A phenylalanine on a helix near the C-terminus is the landmark of this site on the target, an acyl-CoA hydrolase from Pseudomonadota. Nearby lie an exposed strand edge and a second, partly hydrophobic helix.

Target sequence: MNLPSHQLTMTVLMTPDKTNFFGNVHGGDVLKLLDQVAYACASRYAGRHVVTLSVDQVTFKQPIHVGELLTFLASVNHTGTSSIEVGIKVIAENILTKVVRHVNSCFLTMVAMDENRKPIAVPKFIPTTPDEIRRNKSAILRKEMRKELEEKFNAIRVSPN

Starting binder, a 79-residue minibinder: EEKKYELEAYQENLKDGRTRVTIFVYDLNNGGSLVYLKQKFFPSYLSFEDVKNYVKEIIKYLLKEGIIEKGKIKIIYYV

Backbone model:
Amino acid sequence: MNLPSHQLTMTVLMTPDKTNFFGNVHGGDVLKLLDQVAYACASRYAGRHVVTLSVDQVTFKQPIHVGELLTFLASVNHTGTSSIEVGIKVIAENILTKVVRHVNSCFLTMVAMDENRKPIAVPKFIPTTPDEIRRNKSAILRKEMRKELEEKFNAIRVSPN
Amino acid sequence: EEKKYELEAYQENLKDGRTRVTIFVYDLNNGGSLVYLKQKFFPSYLSFEDVKNYVKEIIKYLLKEGIIEKGKIKIIYYV
């Protein structure tokens, strides 16, 4: 496989076991697929076991249906010291009509861990193409927004951190 | 009163001392289609009140973005 070290692609057929009675996908199954893709992308990039820290909010303007072919296009967008933001573009294809649509873009924050379950440094991601630069800038903004939201939540929580 | 959306909030206390909170929102008038998801790992165990406050912030976002309508959301907590 000749994929760049910061990219990964996964394609999955949406079978009935992943949907409710009406053919609408279960959130838990979508989350499982996102986590699997993000883990593979980030762990391959870092050369280390990674754990999920968060899945940024994801909206679905159009439902995902049984029988659709989903492609997950994952890329490392940004690295902190031990953190990796993986961006995932989700594309759905209706196999019968061949119509392809962009379902959403999802962002997961992963943290690389050593054998003692402590965060460990990752290789610094340096964007080079215009798309990589744009995604990196957006990831920096998302990181700042996540930090602000965390500070707001900690200011109002009733239990110790 | 008729509810158009269902928010499910899962609180899971993990073996390593963290809390995983997972949020799904479904459109009840469209066969329960998934319209929103989010997940966050907190570094310590959360109280039920903490989870309710977190959900309140998510609902504010959903209302602001027009994803749900005020008074039209049913909330279910799994703790």

The landmark is F153, which the binder touches with F42 and Y54. The binder's third strand pairs with the target's backbone at L53, V55, V58 and F60. Each step makes one swap in the parent sequence, the best design so far. All structures and binding effects here are computed, not measured, and may be mistaken.

## Step 1: N30D

The binder's N30 sits in a loop, its backbone hydrogen-bonded to the target's N24. Up, down or flat: how does N30D affect predicted binding?

Result: Down, by a lot. The backbone bond survives, but the binder's S33 loses its packing on the target's N24. The new negative charge may suit this loop poorly, though the contacts hardly explain so large a drop.

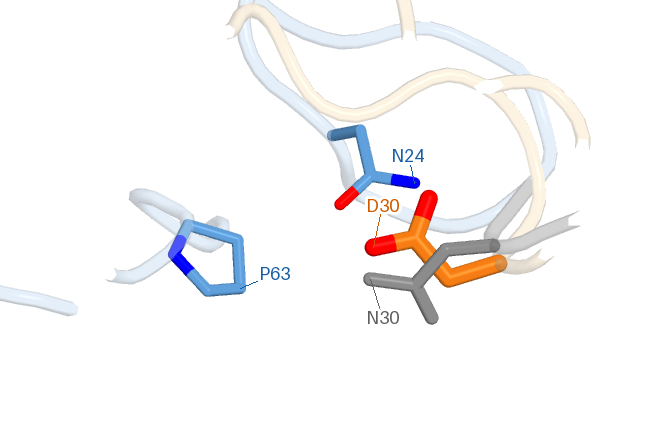
N30D near the target's N24 and P63, with the old side chain gray, the new one orange and target residues blue. Here and below, any dashes link polar atoms that lie close in one sampled model; only those that persist from model to model count as bonds in the text.

## Step 2: L37I

On the third strand, the binder's L37 packs against the target's V30, L34, V58 and F60. What is the verdict on L37I?

Result: Unfavorable, with weaker predicted binding. Isoleucine keeps the strand pairing but trades the target's L34 for L31. Branching next to the backbone probably fits this hydrophobic pocket less well.

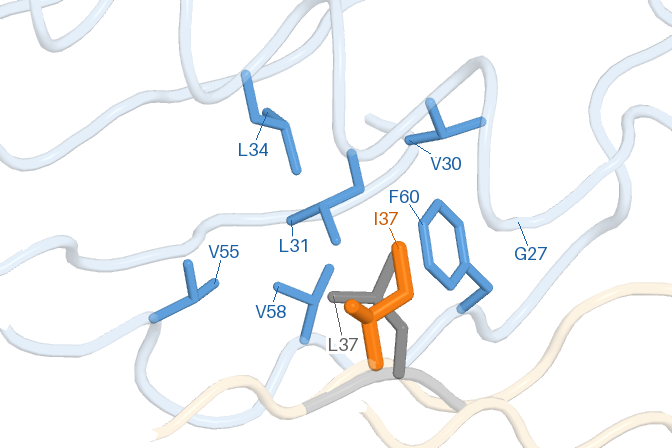
L37I among the target's V30, L31, L34, V58 and F60.

## Step 3: G31W

The binder's loop residue G31 makes backbone hydrogen bonds to the target's N20 and N24. Does G31W retain less affinity than the parent sequence?

Result: Yes, it is predicted to retain less. Tryptophan keeps both bonds and packs on the target's F22, but the neighboring binder residue N30 loses its bond. So large a ring may displace the loop.

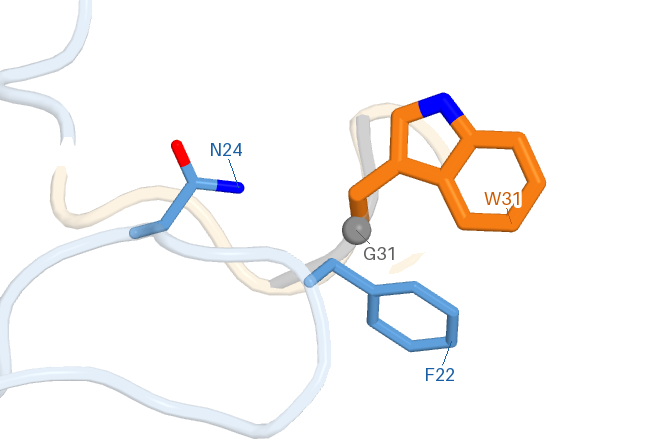
G31W beside the target's F22 and N24.

## Step 4: E57L

On the binder's first helix, E57 only grazes the target's K152 and I156. Would E57L outcompete the parent sequence?

Result: Yes, the model suggests it would, and the swap is carried forward. Leucine packs on the target's L149, K152, F153 and I156. This helix face is largely nonpolar, even along the stem of the lysine, so it likely welcomes a hydrocarbon side chain more than a carboxylate.

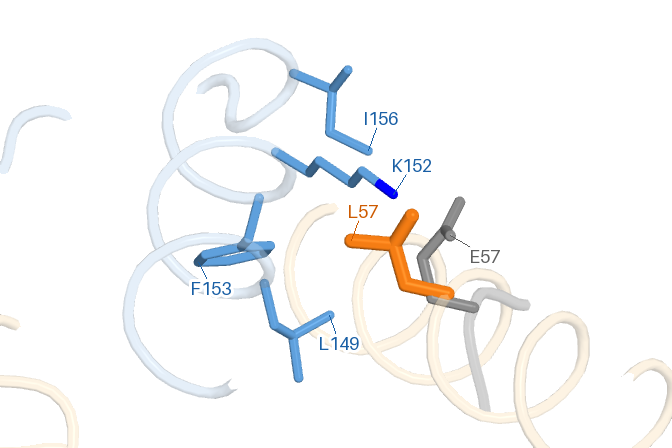
E57L facing the target's L149, K152, F153 and I156.

## Step 5: D50N

On the same binder helix, D50 packs on the target's F153 and R157 and hydrogen-bonds to V158 and S159. Does D50N send predicted binding up, down or nowhere?

Result: Down. The packing stays, but the hydrogen bonds vanish. A carboxylate accepts bonds through both oxygens, and the neutral amide apparently cannot hold the target's tail the same way.

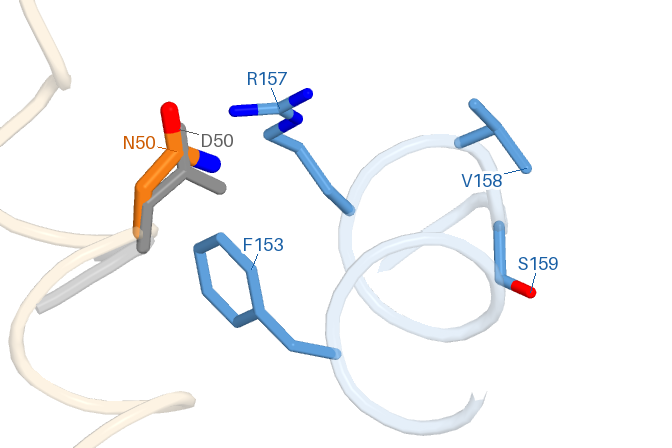
D50N with the target's F153, R157, V158 and S159.

## Step 6: K38H

The binder's K38, on the third strand, forms a salt bridge with the target's D56. What is the verdict on K38H?

Result: Favorable, with stronger predicted binding, so H38 joins the parent sequence. Histidine gives up the salt bridge, hydrogen-bonds to the target's V55 backbone and packs on Q57. The binder's Y54 also reaches the target's L149. A compact polar ring may be worth more here than a flexible charge pair.

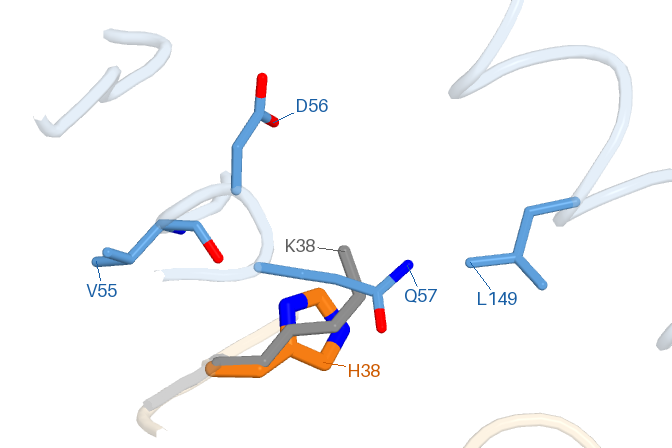
K38H with the target's V55, D56, Q57 and L149.

## Step 7: G32S

At the start of the third strand, the binder's G32 lightly brushes the target's N20 and N24. Does G32S retain less affinity?

Result: No, predicted affinity is about the same, and glycine stays. Serine gains a hydrogen bond to the target's N20, but through its backbone, so the hydroxyl seems to add little.

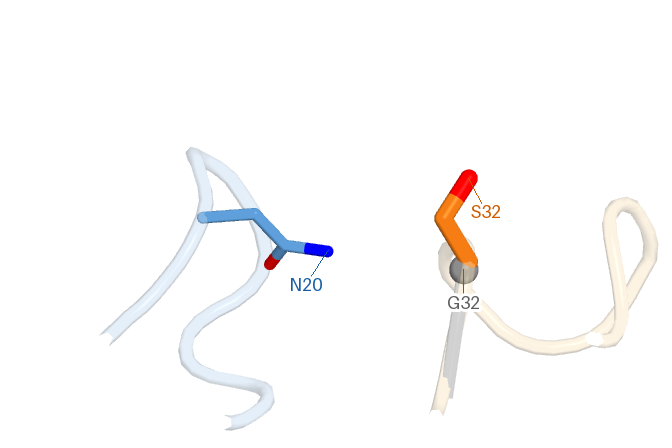
G32S beside the target's N20.

## Step 8: I58T

The binder's helix residue I58 makes only glancing contact with the target's Q57 and L149. Would I58T outcompete the parent sequence?

Result: No, it is predicted to lose badly. Threonine has no stable target contact, and the binder's N30, L34 and Y54 each lose one. Such scattered losses suggest that isoleucine supports the binder's own core, where a polar, less helix-friendly residue would be disruptive.

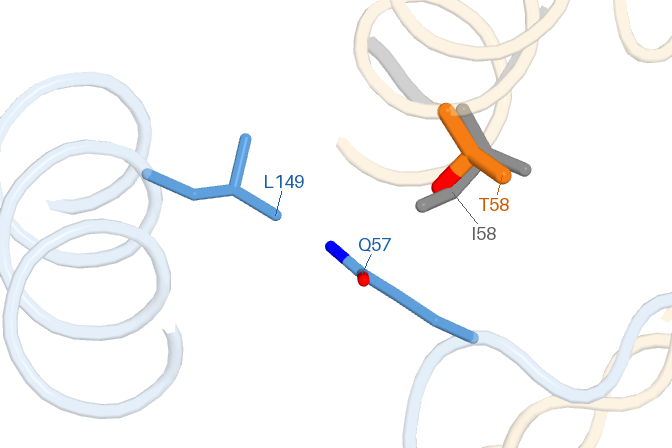
I58T near the target's Q57 and L149.

## Step 9: L37W

The binder's L37 now packs on the target's V30, L31, V55 and V58 and pairs with the V58 backbone. Up, down or flat for L37W?

Result: Sharply down in the prediction. Tryptophan reaches as far as the target's C106 and hydrogen-bonds to Q57, but the pairing with V58 breaks. The binder's F24, Y26 and N30 also lose contacts. The ring probably wedges the partners apart, so together with isoleucine it points to a pocket selective for both size and shape.

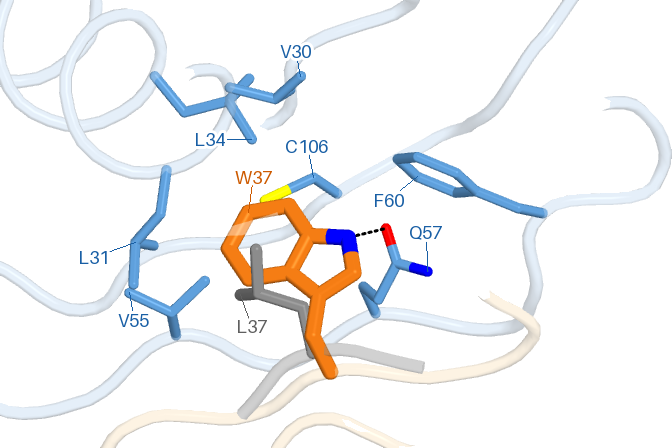
L37W among the target's V30, L31, L34, V55, Q57, F60 and C106.

## Step 10: Y61R

Farther along the binder's helix, Y61 rests on the target's Q57. What is the verdict on Y61R?

Result: Indifferent, with no real change in predicted binding, and tyrosine stays. Arginine leaves Q57 and just skims the target's M145 and L149, suggesting that the original contact contributes little.

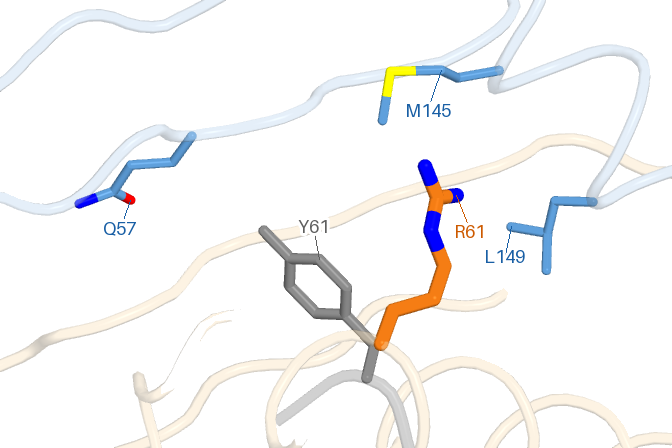
Y61R near the target's Q57, M145 and L149.

## Step 11: L57H

The binder's L57 lies against the target's L149, K152, F153 and I156. Does L57H retain less affinity?

Result: Yes, less is predicted. Histidine keeps only I156, and the binder's L46 and D50 slip off the target's F153. Like the original glutamate, this polar residue seems a poorer match than leucine for a nonpolar surface.

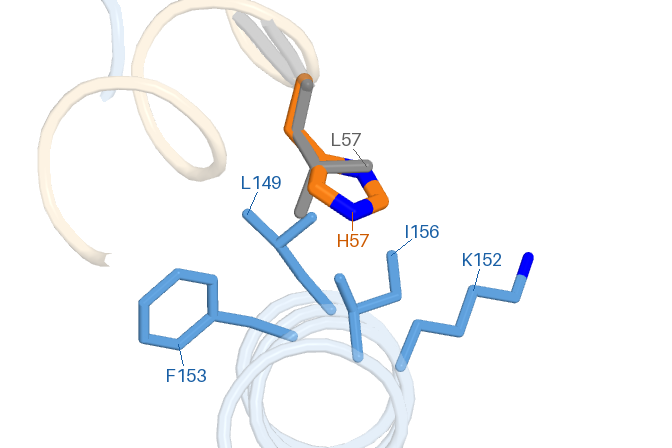
L57H facing the target's L149, K152, F153 and I156.

## Step 12: F41Y

On the third strand, the binder's F41 packs on the target's T52 and L53 and pairs with the L53 backbone. Would F41Y outcompete the parent sequence?

Result: Plausibly not, as the two look evenly matched in the model, and phenylalanine stays. The contacts are unchanged, so the ring likely does the work while the hydroxyl is merely tolerated.

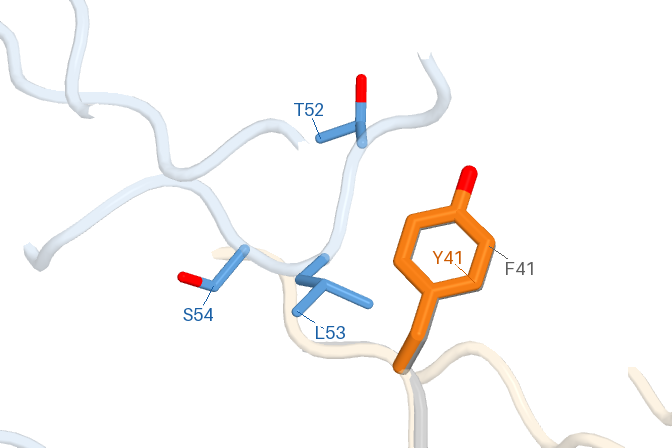
F41Y along the target's T52, L53 and S54.

## Step 13: Q39L

The binder's strand residue Q39 packs on the target's L31 and V55 and pairs with the V55 backbone. Up, down or flat for Q39L?

Result: Predicted binding goes down. Leucine keeps those contacts, while the binder's N30 loses its hydrogen bond and Y61 gains one. The local contacts do not explain the drop, and hydrophobic neighbors are no guarantee that leucine will help.

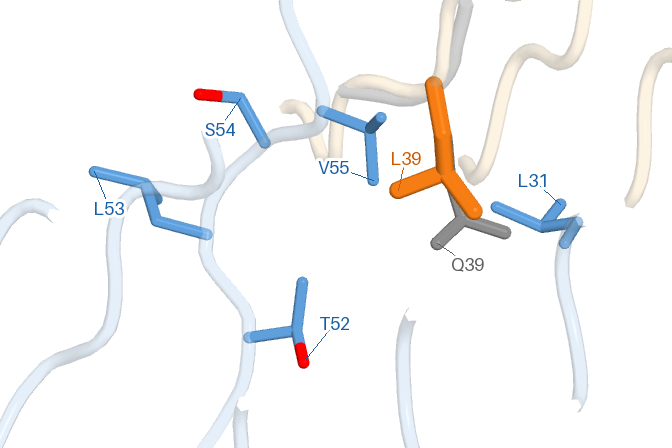
Q39L with the target's L31, L53 and V55.

## Step 14: Y36F

Also on the third strand, the binder's Y36 packs on the target's Q57 and hydrogen-bonds to it. What is the verdict on Y36F?

Result: Favorable, with stronger binding predicted, and the swap is kept. Phenylalanine retains the packing without the bond. Perhaps that bond never repaid the cost of stripping water from the hydroxyl, though the contacts alone do not show this.

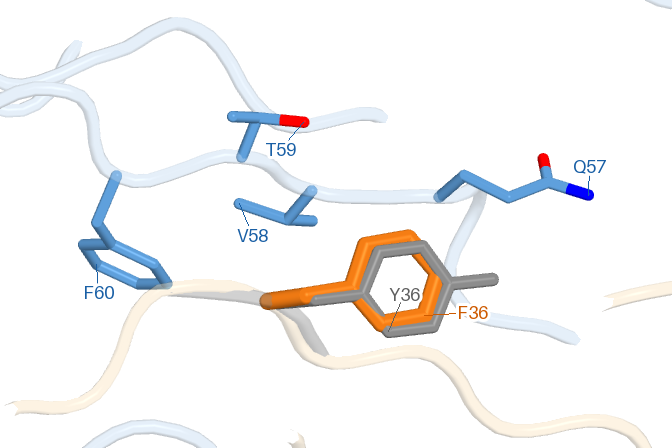
Y36F beside the target's Q57, V58, T59 and F60.

## Step 15: G31L

The binder's G31 still bonds through its backbone to the target's N20 and N24. Does G31L retain less affinity?

Result: No, about the same is predicted, and glycine stays. Like tryptophan, leucine packs on the target's F22, but the binder's N30 keeps its bond. The loop seems to tolerate moderate bulk without profiting from it.

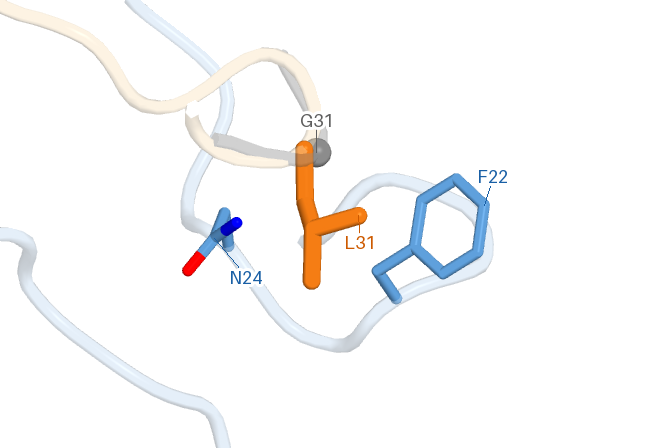
G31L beside the target's F22 and N24.

## Step 16: F24M

From the second strand, the binder's F24 covers the target's G27, G28 and L31. Would F24M outcompete the parent sequence?

Result: Plausibly not, since the prediction is about even, and phenylalanine stays. Methionine touches only G27, and the binder's L37 loses some packing. The contacts do not explain why these losses cost so little.

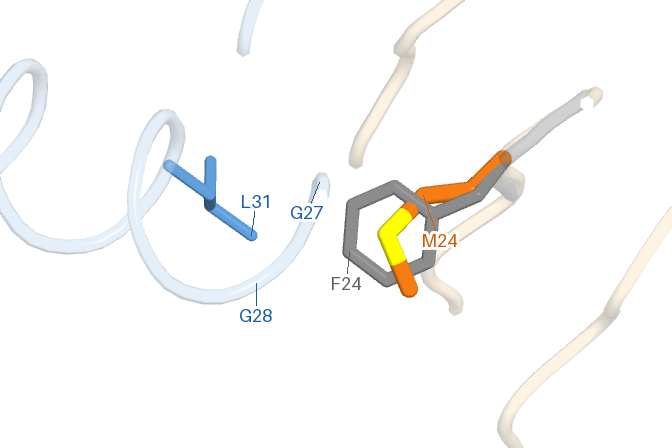
F24M over the target's G27, G28 and L31.

## What does this target want?

The best design carries Y36F, K38H and E57L, and is predicted to bind far better than the start, with a confidently modelled interface.

Final sequence: EEKKYELEAYQENLKDGRTRVTIFVYDLNNGGSLVFLHQKFFPSYLSFEDVKNYVKLIIKYLLKEGIIEKGKIKIIYYV

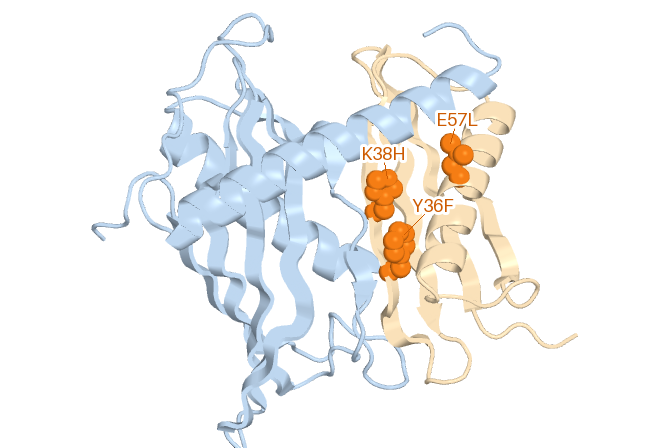
The final complex, with the target pale blue, the binder pale orange and side chains that differ from the start as orange spheres.

The predictions favor a binder strand paired with the target's exposed edge through binder positions 35, 37, 39 and 41. Along it, they prefer phenylalanine at 36 and histidine at 38, both against the target's Q57, leucine at 37 in the hydrophobic pocket, and glutamine at 39. Either phenylalanine or tyrosine serves at 41.

On the binder's helix, they favor leucine at 57 against the surface around the target's F153, aspartate at 50 to hydrogen-bond with the target's tail, and isoleucine at 58, probably for structural support. Binder positions 24, 32 and 61 tolerate the swaps tried.

The predictions argue against polar residues at binder positions 57 and 58, isoleucine or tryptophan at 37, leucine at 39 and asparagine at 50. In the loop that meets the target's N20 and N24, they favor keeping asparagine at 30 over aspartate and avoiding a ring as large as tryptophan at 31.